# Minibinder mutations against a Lachnospiraceae prephenate dehydratase

The target was prephenate dehydratase from Lachnospiraceae bacterium.

Target sequence: MLNRIAYCGVEGAFAHIVAKKLFPDDIYVSFASFKEAYDAVVSGECERAVLPVENSYAGKVKDVVNLLDTGKLSVEGTYSFPIVQNLLGIRGSRLSDIKTVISHPKALEQCDNYIKRRGYRVTESSNTAVAAKEVLDKQDMSFAAIASLETAARYGLKVLEEKINERDDNTTTFAVVSNIKEEKEN

Starting minibinder: MTFEELFEALLEELRDEPEGRAVVERYRRRYRRRGRFTLREIRRLFRELFPFPGFNFRYERRFRALARAQ

The two are predicted to dock like this:
């Protein structure tokens, strides 16, 4: 019988990627909120959940920390996943077309050497999803966003180059949670 | 699959992680000496392996099934 692994987010989100890495042969079930994913394990609908607890830059994920503090589920361990940044353009753009990149200041910092080597101009955005939306809305082949592959899929952007961050100091830590169960034998 | 085959499967997944392989080998040696491998030991094994980059939980369910059938 395959296990059901709860996560919050869309297909391709970091939590989904982590769930697939840790539980490669199981079923992954998406929930709209951290609470719903957590409660699915409490009820037994899912055997485990993968939930973000902290990002090295943004700090603790308060909603998840509060859920874990209720003590209804056991934390089996944590997994730290480096945030991978990618160069995203509109459909039809080519890497050689790009002149300006848009992203959150932290994502730009992670990719600083790449940006300097390419000679791109930079524009700051409040987060990587907003940056991706701006590039989509501009419909200008000379603009690219720096964001995740999940963001590329969400907005239908073309991935011009993968893993352009040379720094891996931006990580998200995920907790793997399960029901507390008696597991002693003999 | 047998416990020995499952230990070998873990060792293959951890082929690039010598510290992780040492953990698996320690539990395999304990199993060979005792002739049993308990649910508690499986939980400890997988928690000790969790930090290693090559590790995943693919074989956990199979270990548990064998332990319950002992």
């Amino acid at each position: 019988m395959l296990n059901r692994i709860a996560y919050c987010g869309v297909e391709g989100a970091f939590a989904h990627i982590v769930a697939k890495k840790l539980f490669p042969d199981d079923i992954y079930v998406s929930f709209a909120s951290f609470k719903e994913a957590y409660d699915a394990v409490v009820s037994g609908e899912c055997e485990r959940a993968v939930l973000p607890v902290e990002n090295s830059y943004a700090g603790k994920v308060k909603d998840v920390v509060n859920l874990l503090d209720t003590g209804k589920l056991s934390v089996e361990g944590t997994y730290s996943f480096p945030i991978v940044q990618n160069l995203l353009g509109i459909r039809g753009s080519r890497l050689s077309d790009i002149k300006t990149v848009i992203s959150h200041p932290k994502a730009l910092e992670q990719c600083d050497n790449y940006i300097k080597r390419r000679g791109y101009r930079v524009t700051e955005s409040s987060n990587t999803a907003v940056a991706a939306k701006e590039v989509l809305d501009k419909q200008d082949m000379s603009f690219a966003a720096i964001a995740s592959l999940e963001t590329a899929a969400r907005y239908g952007l073309k991935v011009l180059e993968e893993k352009i961050n040379e720094r891996d100091d931006n990580t998200t830590t995920f907790a793997v949670v399960s029901n507390i169960k008696e597991e002693k034998e003999n | 699959m047998t416990f020995e085959e499952l230990f070998e499967a873990l060792l293959e997944e951890l082929r690039d992680e010598p510290e992780g392989r040492a953990v698996v080998e320690r539990y395999r040696r304990r199993y060979r000496r005792r002739g049993r491998f308990t649910l508690r030991e499986i939980r400890r094994l997988f928690r000790e392996l969790f930090p290693f980059p090559g590790f995943n939980f693919r074989y956990e369910r199979r270990f548990r099934a064998l332990a319950r059938a002992q």

All structures and changes in binding described here were predicted by computer, and none was measured in the lab.

## The binder's loop and its flanking helices

The first design carried F55->L, in the loop between binder helices 3 and 4, where F55 only grazed the target's L22. Against the parent, meaning the best design so far, the variant was predicted to bind more weakly. It had no reliable placement on the target. So slight a contact hardly explained the loss, and the aromatic ring may instead have helped to shape the loop.

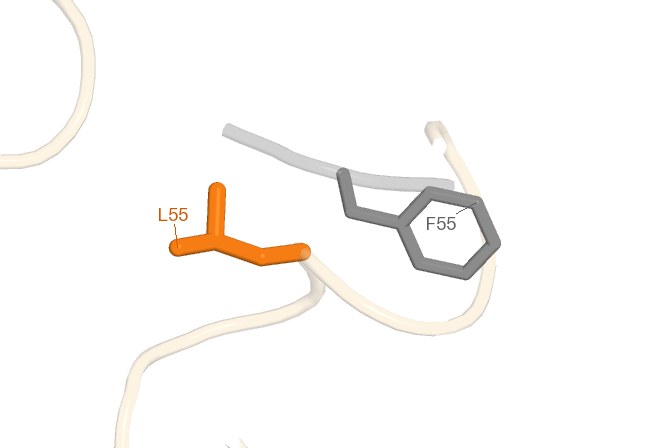
The binder's F55->L, with no target residue near enough to draw; close-ups show the old side chain in gray, the new one in orange and target residues in blue. The close-ups each come from a single predicted structure, whose polar contacts are dashed; some don't hold up in repeat predictions, and the text doesn't count them.

R61->Y changed a helix 4 arginine that lay against the target's L2 and formed a salt bridge with its D26. The mutation was expected to leave the binder less able to bind, and the model settled on no convincing complex. Tyrosine offered bulk and a hydroxyl but no positive charge, so losing the partner for D26 was a likely cause.

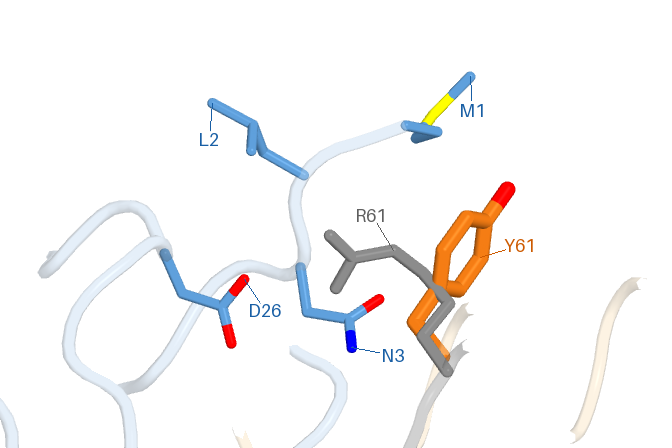
R61->Y on the binder, beside target residues M1, L2, N3 and D26.

F50->Q replaced a helix 3 ring that rested on the target's L22 and on strand residues E76, G77, T78, Y79 and V176. The binder bearing it was predicted to stick less well than the parent, and its position became uncertain. Target G77 had no side chain, which probably left a flat patch better covered by hydrocarbon than by a polar amide that prefers water.

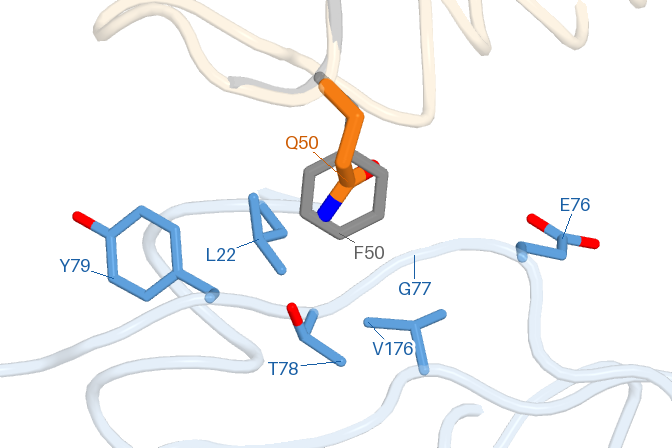
F50->Q laid onto the parent's pose, with the target's L22, E76 to Y79 and V176.

F55->D put an acid in place of the loop phenylalanine that brushed the target's L22. Compared with the parent, this design was computed to bind more weakly, with no dependable binding mode. A negative charge near the target's D25 might have been unwelcome, but neutral leucine had also lost ground. The simpler inference was that the loop relied on the phenylalanine itself.

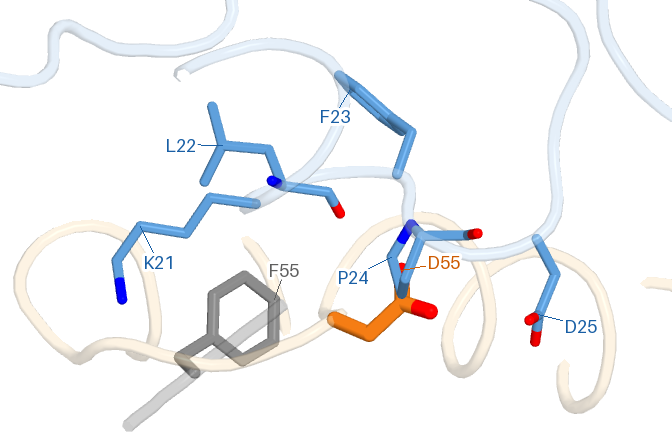
F55->D laid onto the parent's pose, next to target residues K21 to D25.

N56->P altered the next loop residue, which nestled against the target's L22 and P24. The variant was expected to be less able to bind, and it could not be placed with confidence. Proline restricts the backbone and lacks an amide hydrogen. It may have distorted the loop just where the binder's F57 made a main-chain hydrogen bond to the target's L22.

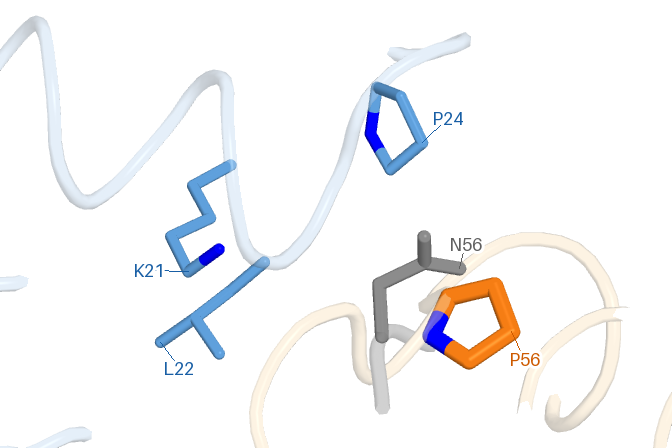
N56->P laid onto the parent's pose, with the target's K21, L22 and P24.

## Helix 4 and positions away from the target

R64->K exchanged one basic residue for another in helix 4, where the arginine had no lasting contact with the target. The binder bearing it was predicted to stick better than the parent, and the mutation was carried forward. K64 sat near the target's R48, a like-charge pairing that did not explain the gain. A later model of the parent also showed K64 in a salt bridge with the target's E183, a possible benefit, though not a consistent one.

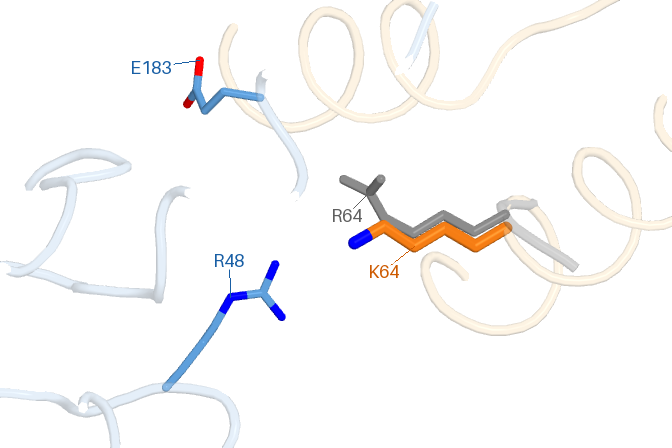
R64->K on the binder, with target residues R48 and E183.

E13->Q removed a negative charge from helix 1, at a position with no regular partner on the target. Against the parent, the variant was predicted to bind more tightly, so it became the new parent, with both K64 and Q13. The glutamine made no persistent contact either. Less negative charge might have suited a site rich in acids, but nothing at the interface accounted directly for the gain.

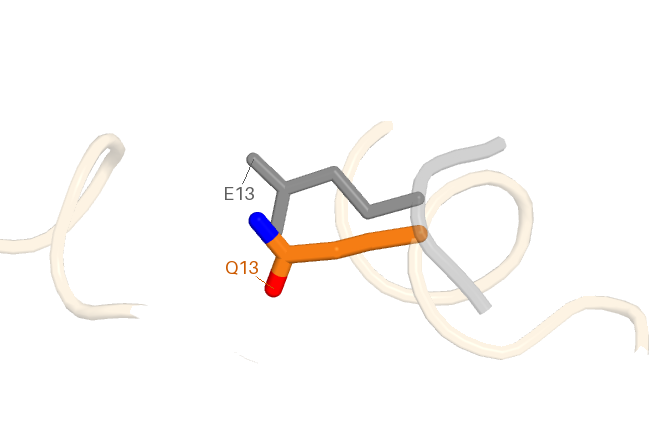
E13->Q on the binder, with no target residue close enough to be drawn.

## Helix 3 and the target's strands

The next design combined F50->H and A69->M. F50 covered the target's L22, E76 to Y79 and V176, while A69, at the end of helix 4, stayed clear of the target. The pair was expected to leave the binder far less able to bind, and no credible complex emerged. Histidine kept a ring but made it polar, which would fit the result with glutamine. A contribution from M69 could not be excluded.

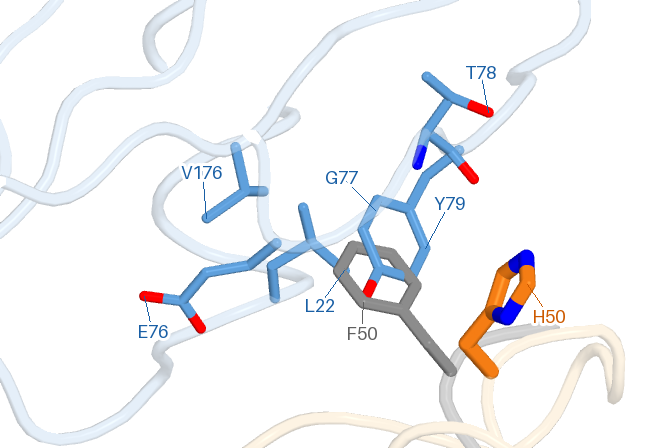
F50->H on the binder, facing the target's L22, E76 to Y79 and V176.

R47->K changed a helix 3 arginine that only skimmed the target's V75 and E76. The binder bearing it was predicted to stick about as well as the parent, and R47 was retained. Lysine still brushed target E76. With the charge preserved and the contact marginal, there was probably little to gain or lose in this parent.

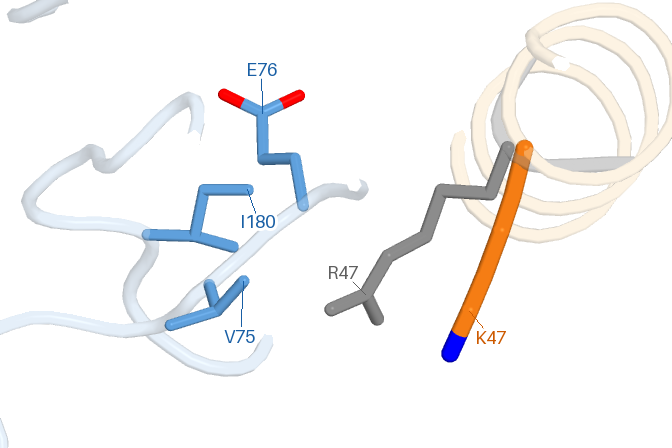
R47->K on the binder, near target residues V75, E76 and I180.

## Around the target's R48 and chain ends

R61->V shortened the helix 4 residue that leaned on the target's L2 and paired with its D26. Relative to the parent, the variant was computed to bind more weakly. Valine made only glancing contact with target M1 and N3, and the salt bridge was gone. Since a large and a small neutral residue had both fared worse, the position appeared to need arginine's combination of reach and charge.

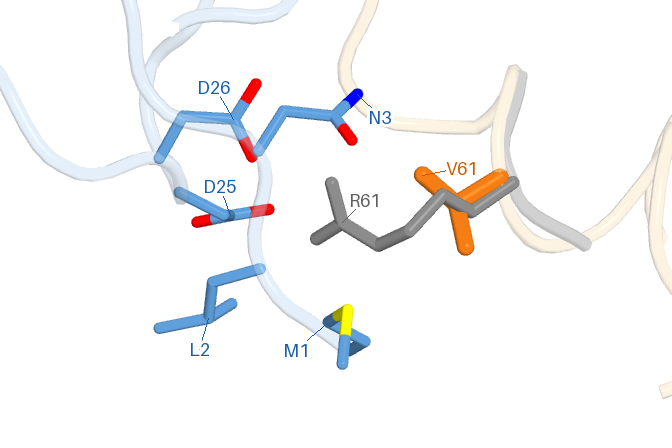
R61->V on the binder, with the target's M1, L2, N3, D25 and D26.

F57->W enlarged a loop ring that fitted against the target's L22, F23 and R48, while its backbone hydrogen-bonded to that of L22. The mutation was expected to leave the binder less able to bind. Tryptophan kept the hydrogen bond and the contacts with target L22 and F23, but no longer lay against R48. The binder's R43 gained packing and a salt bridge with target E183, evidently without making up the difference. The space seemed closely matched to phenylalanine.

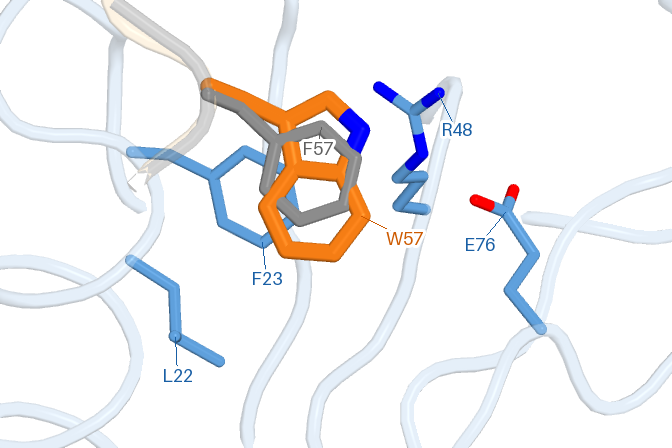
F57->W on the binder, among target residues L22, F23, R48 and E76.

R36->D and E60->D came together. In a binder loop, R36 hydrogen-bonded to the backbone of the target's N186. In helix 4, E60 formed a salt bridge with target R48 and lay near the like-charged E76. The binder bearing both was predicted to stick far worse than the parent, and it found no trustworthy position. D36 reversed a charge near the target's acidic tail, while the shorter D60 may have struggled to reach R48. Either or both could have been responsible.

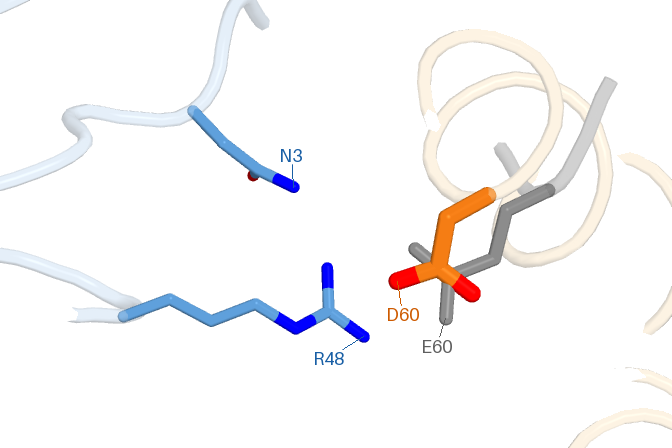
E60->D laid onto the parent's pose, with the target's N3 and R48.

R68->H replaced an arginine near the end of helix 4 that made only light contact with the target's N186. The variant and the parent were predicted to bind about equally, and the parent stood. Histidine made no sustained contact, which suggested that this touch on the target's last residue contributed little.

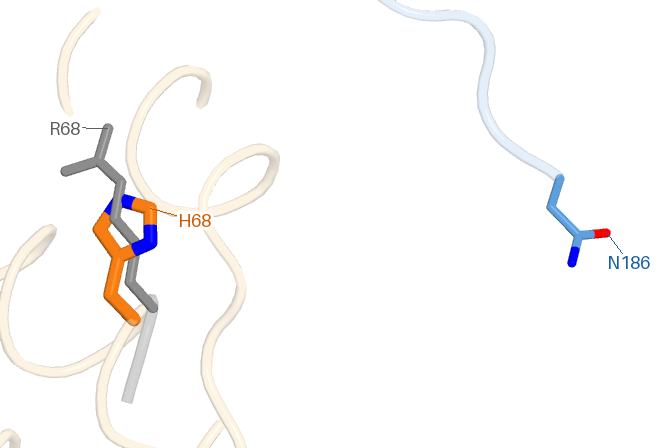
R68->H on the binder, beside the target's N186.

Another design paired N56->S with K64->R, which restored the starting arginine. N56 lay against the target's L22 and P24, and K64 formed a salt bridge with target E183 while close to R48. Together, the mutations were expected to leave the binder less able to bind. Serine kept the contacts of N56, but R64 had no stable partner. The binder's F57 also lost contact with target R48, and its R61 with target L2. Lysine had already outperformed arginine at 64 as a single change, so the reversal might have explained the loss without any harm from serine.

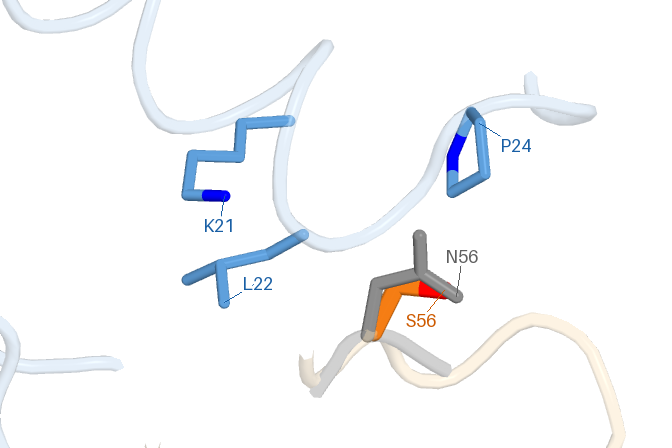
N56->S on the binder, with target residues K21, L22 and P24.

## Hydrophobic contacts of helix 3 and the loop

L39->A trimmed a helix 3 leucine that rested on the target's N186. The binder bearing it was predicted to stick about as well as the parent, and L39 was kept. Alanine only grazed target E183. The target's polar and probably mobile tail seemed to offer a large hydrophobic side chain little reward.

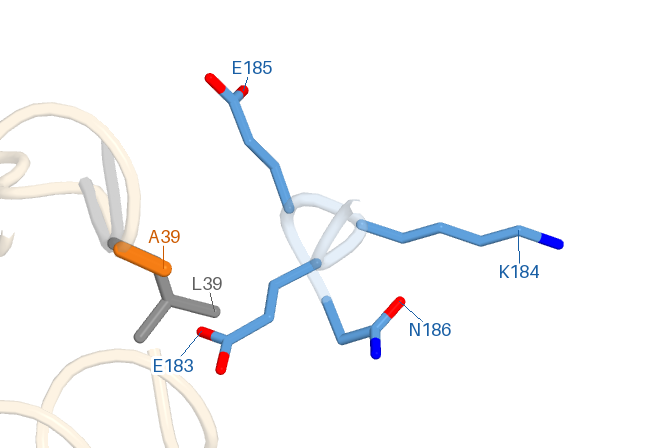
L39->A on the binder, alongside target residues E183 to N186.

G20->A and F50->I were made together. G20, in helix 2, had no enduring target contact, and F50 spanned the target's L22, E76 to Y79 and V176. Against the parent, the variant was predicted to bind far more tightly, and both mutations were carried forward.

A20 remained off the interface. I50 kept target E76, G77, T78 and V176 but gave up L22 and Y79. The binder's R47 gained salt bridges with target E76 and E183, and its R43 gained a hydrogen bond to the E183 backbone, while its R61 lost contact with target L2. Isoleucine, nonpolar unlike glutamine or histidine and smaller than phenylalanine, may have let helix 3 settle nearer those acids. Alanine, which favors helices more than glycine does, may have steadied the fold. Neither mutation was tested alone, so the credit could not be divided.

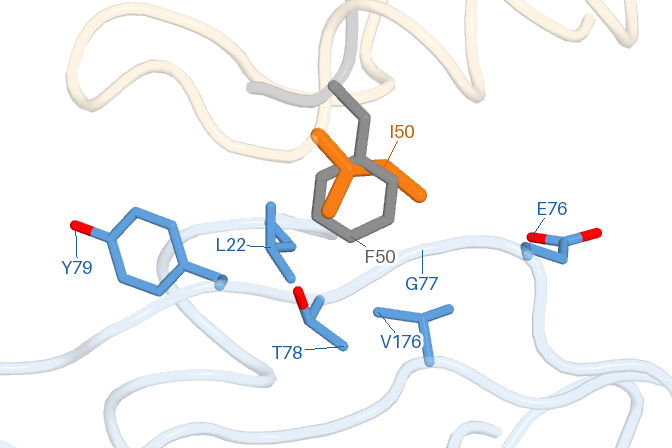
F50->I on the binder, against the target's L22, E76 to Y79 and V176.

F57->Y added a hydroxyl to the loop ring that met the target's L22, F23 and R48 and whose backbone bonded to L22. The mutation was expected to leave the binder far less able to bind. The backbone hydrogen bond moved to target K21, and the ring now lay against target K21, L22, Y79 and F81. The binder's R47 also lost its salt bridge with target E76. As with tryptophan, the original site apparently had little room for anything beyond phenylalanine, and here the modelled pose shifted.

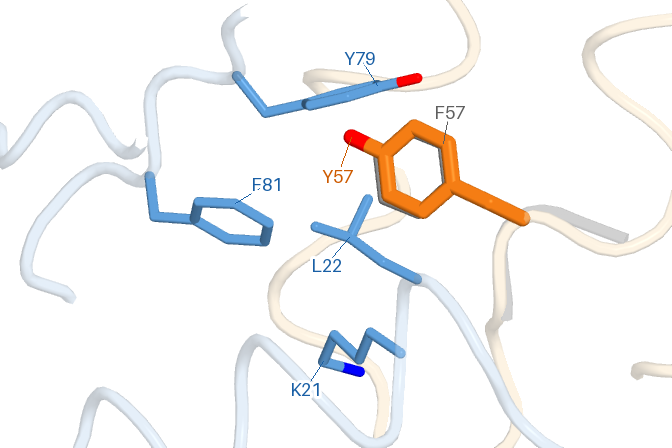
F57->Y with the parent laid onto the variant's pose, showing target residues K21, L22, Y79 and F81.

## What the predictions favor on this target

The best design carried E13->Q, G20->A, F50->I and R64->K. It was predicted to bind far better than the starting minibinder, with a confidently modelled interface.

Its sequence: MTFEELFEALLEQLRDEPEARAVVERYRRRYRRRGRFTLREIRRLFRELIPFPGFNFRYERRFKALARAQ

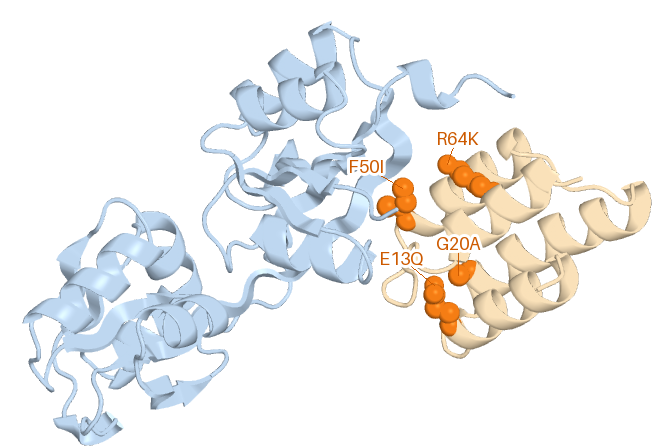
The whole complex, with the target in pale blue, the binder in pale orange and the side chains that differ from the start as orange spheres.

The predictions favored two nonpolar anchors on the binder. Position 50 covered the target's strands around G77 and V176, and the best design had isoleucine there, although that change came with A20. Position 57 did best with phenylalanine against the target's L22, F23 and R48. The binder's loop also gripped the end of a target helix, with hydrogen bonds from the backbones of F52, P53 and F55 to target K21 and from that of F57 to target L22. F55 was preferred despite its slight side-chain contact.

Long charged side chains surrounded these anchors in the best model. The binder's R43 and R47 engaged target E183, and R47 also paired with E76. Its R58, R61 and E60 paired with target D25, D26 and R48, respectively. Of these binder residues, R61 had the clearest support from single mutations. Lysine at 64 and glutamine at 13 were favored for less certain reasons, while binder positions 39 and 68, by the target's tail, tolerated the substitutions tried.

The predictions argued against polar residues at binder position 50, larger rings at 57, leucine or aspartate at 55, proline at 56, neutral residues at 61, and the combination of aspartates at 36 and 60.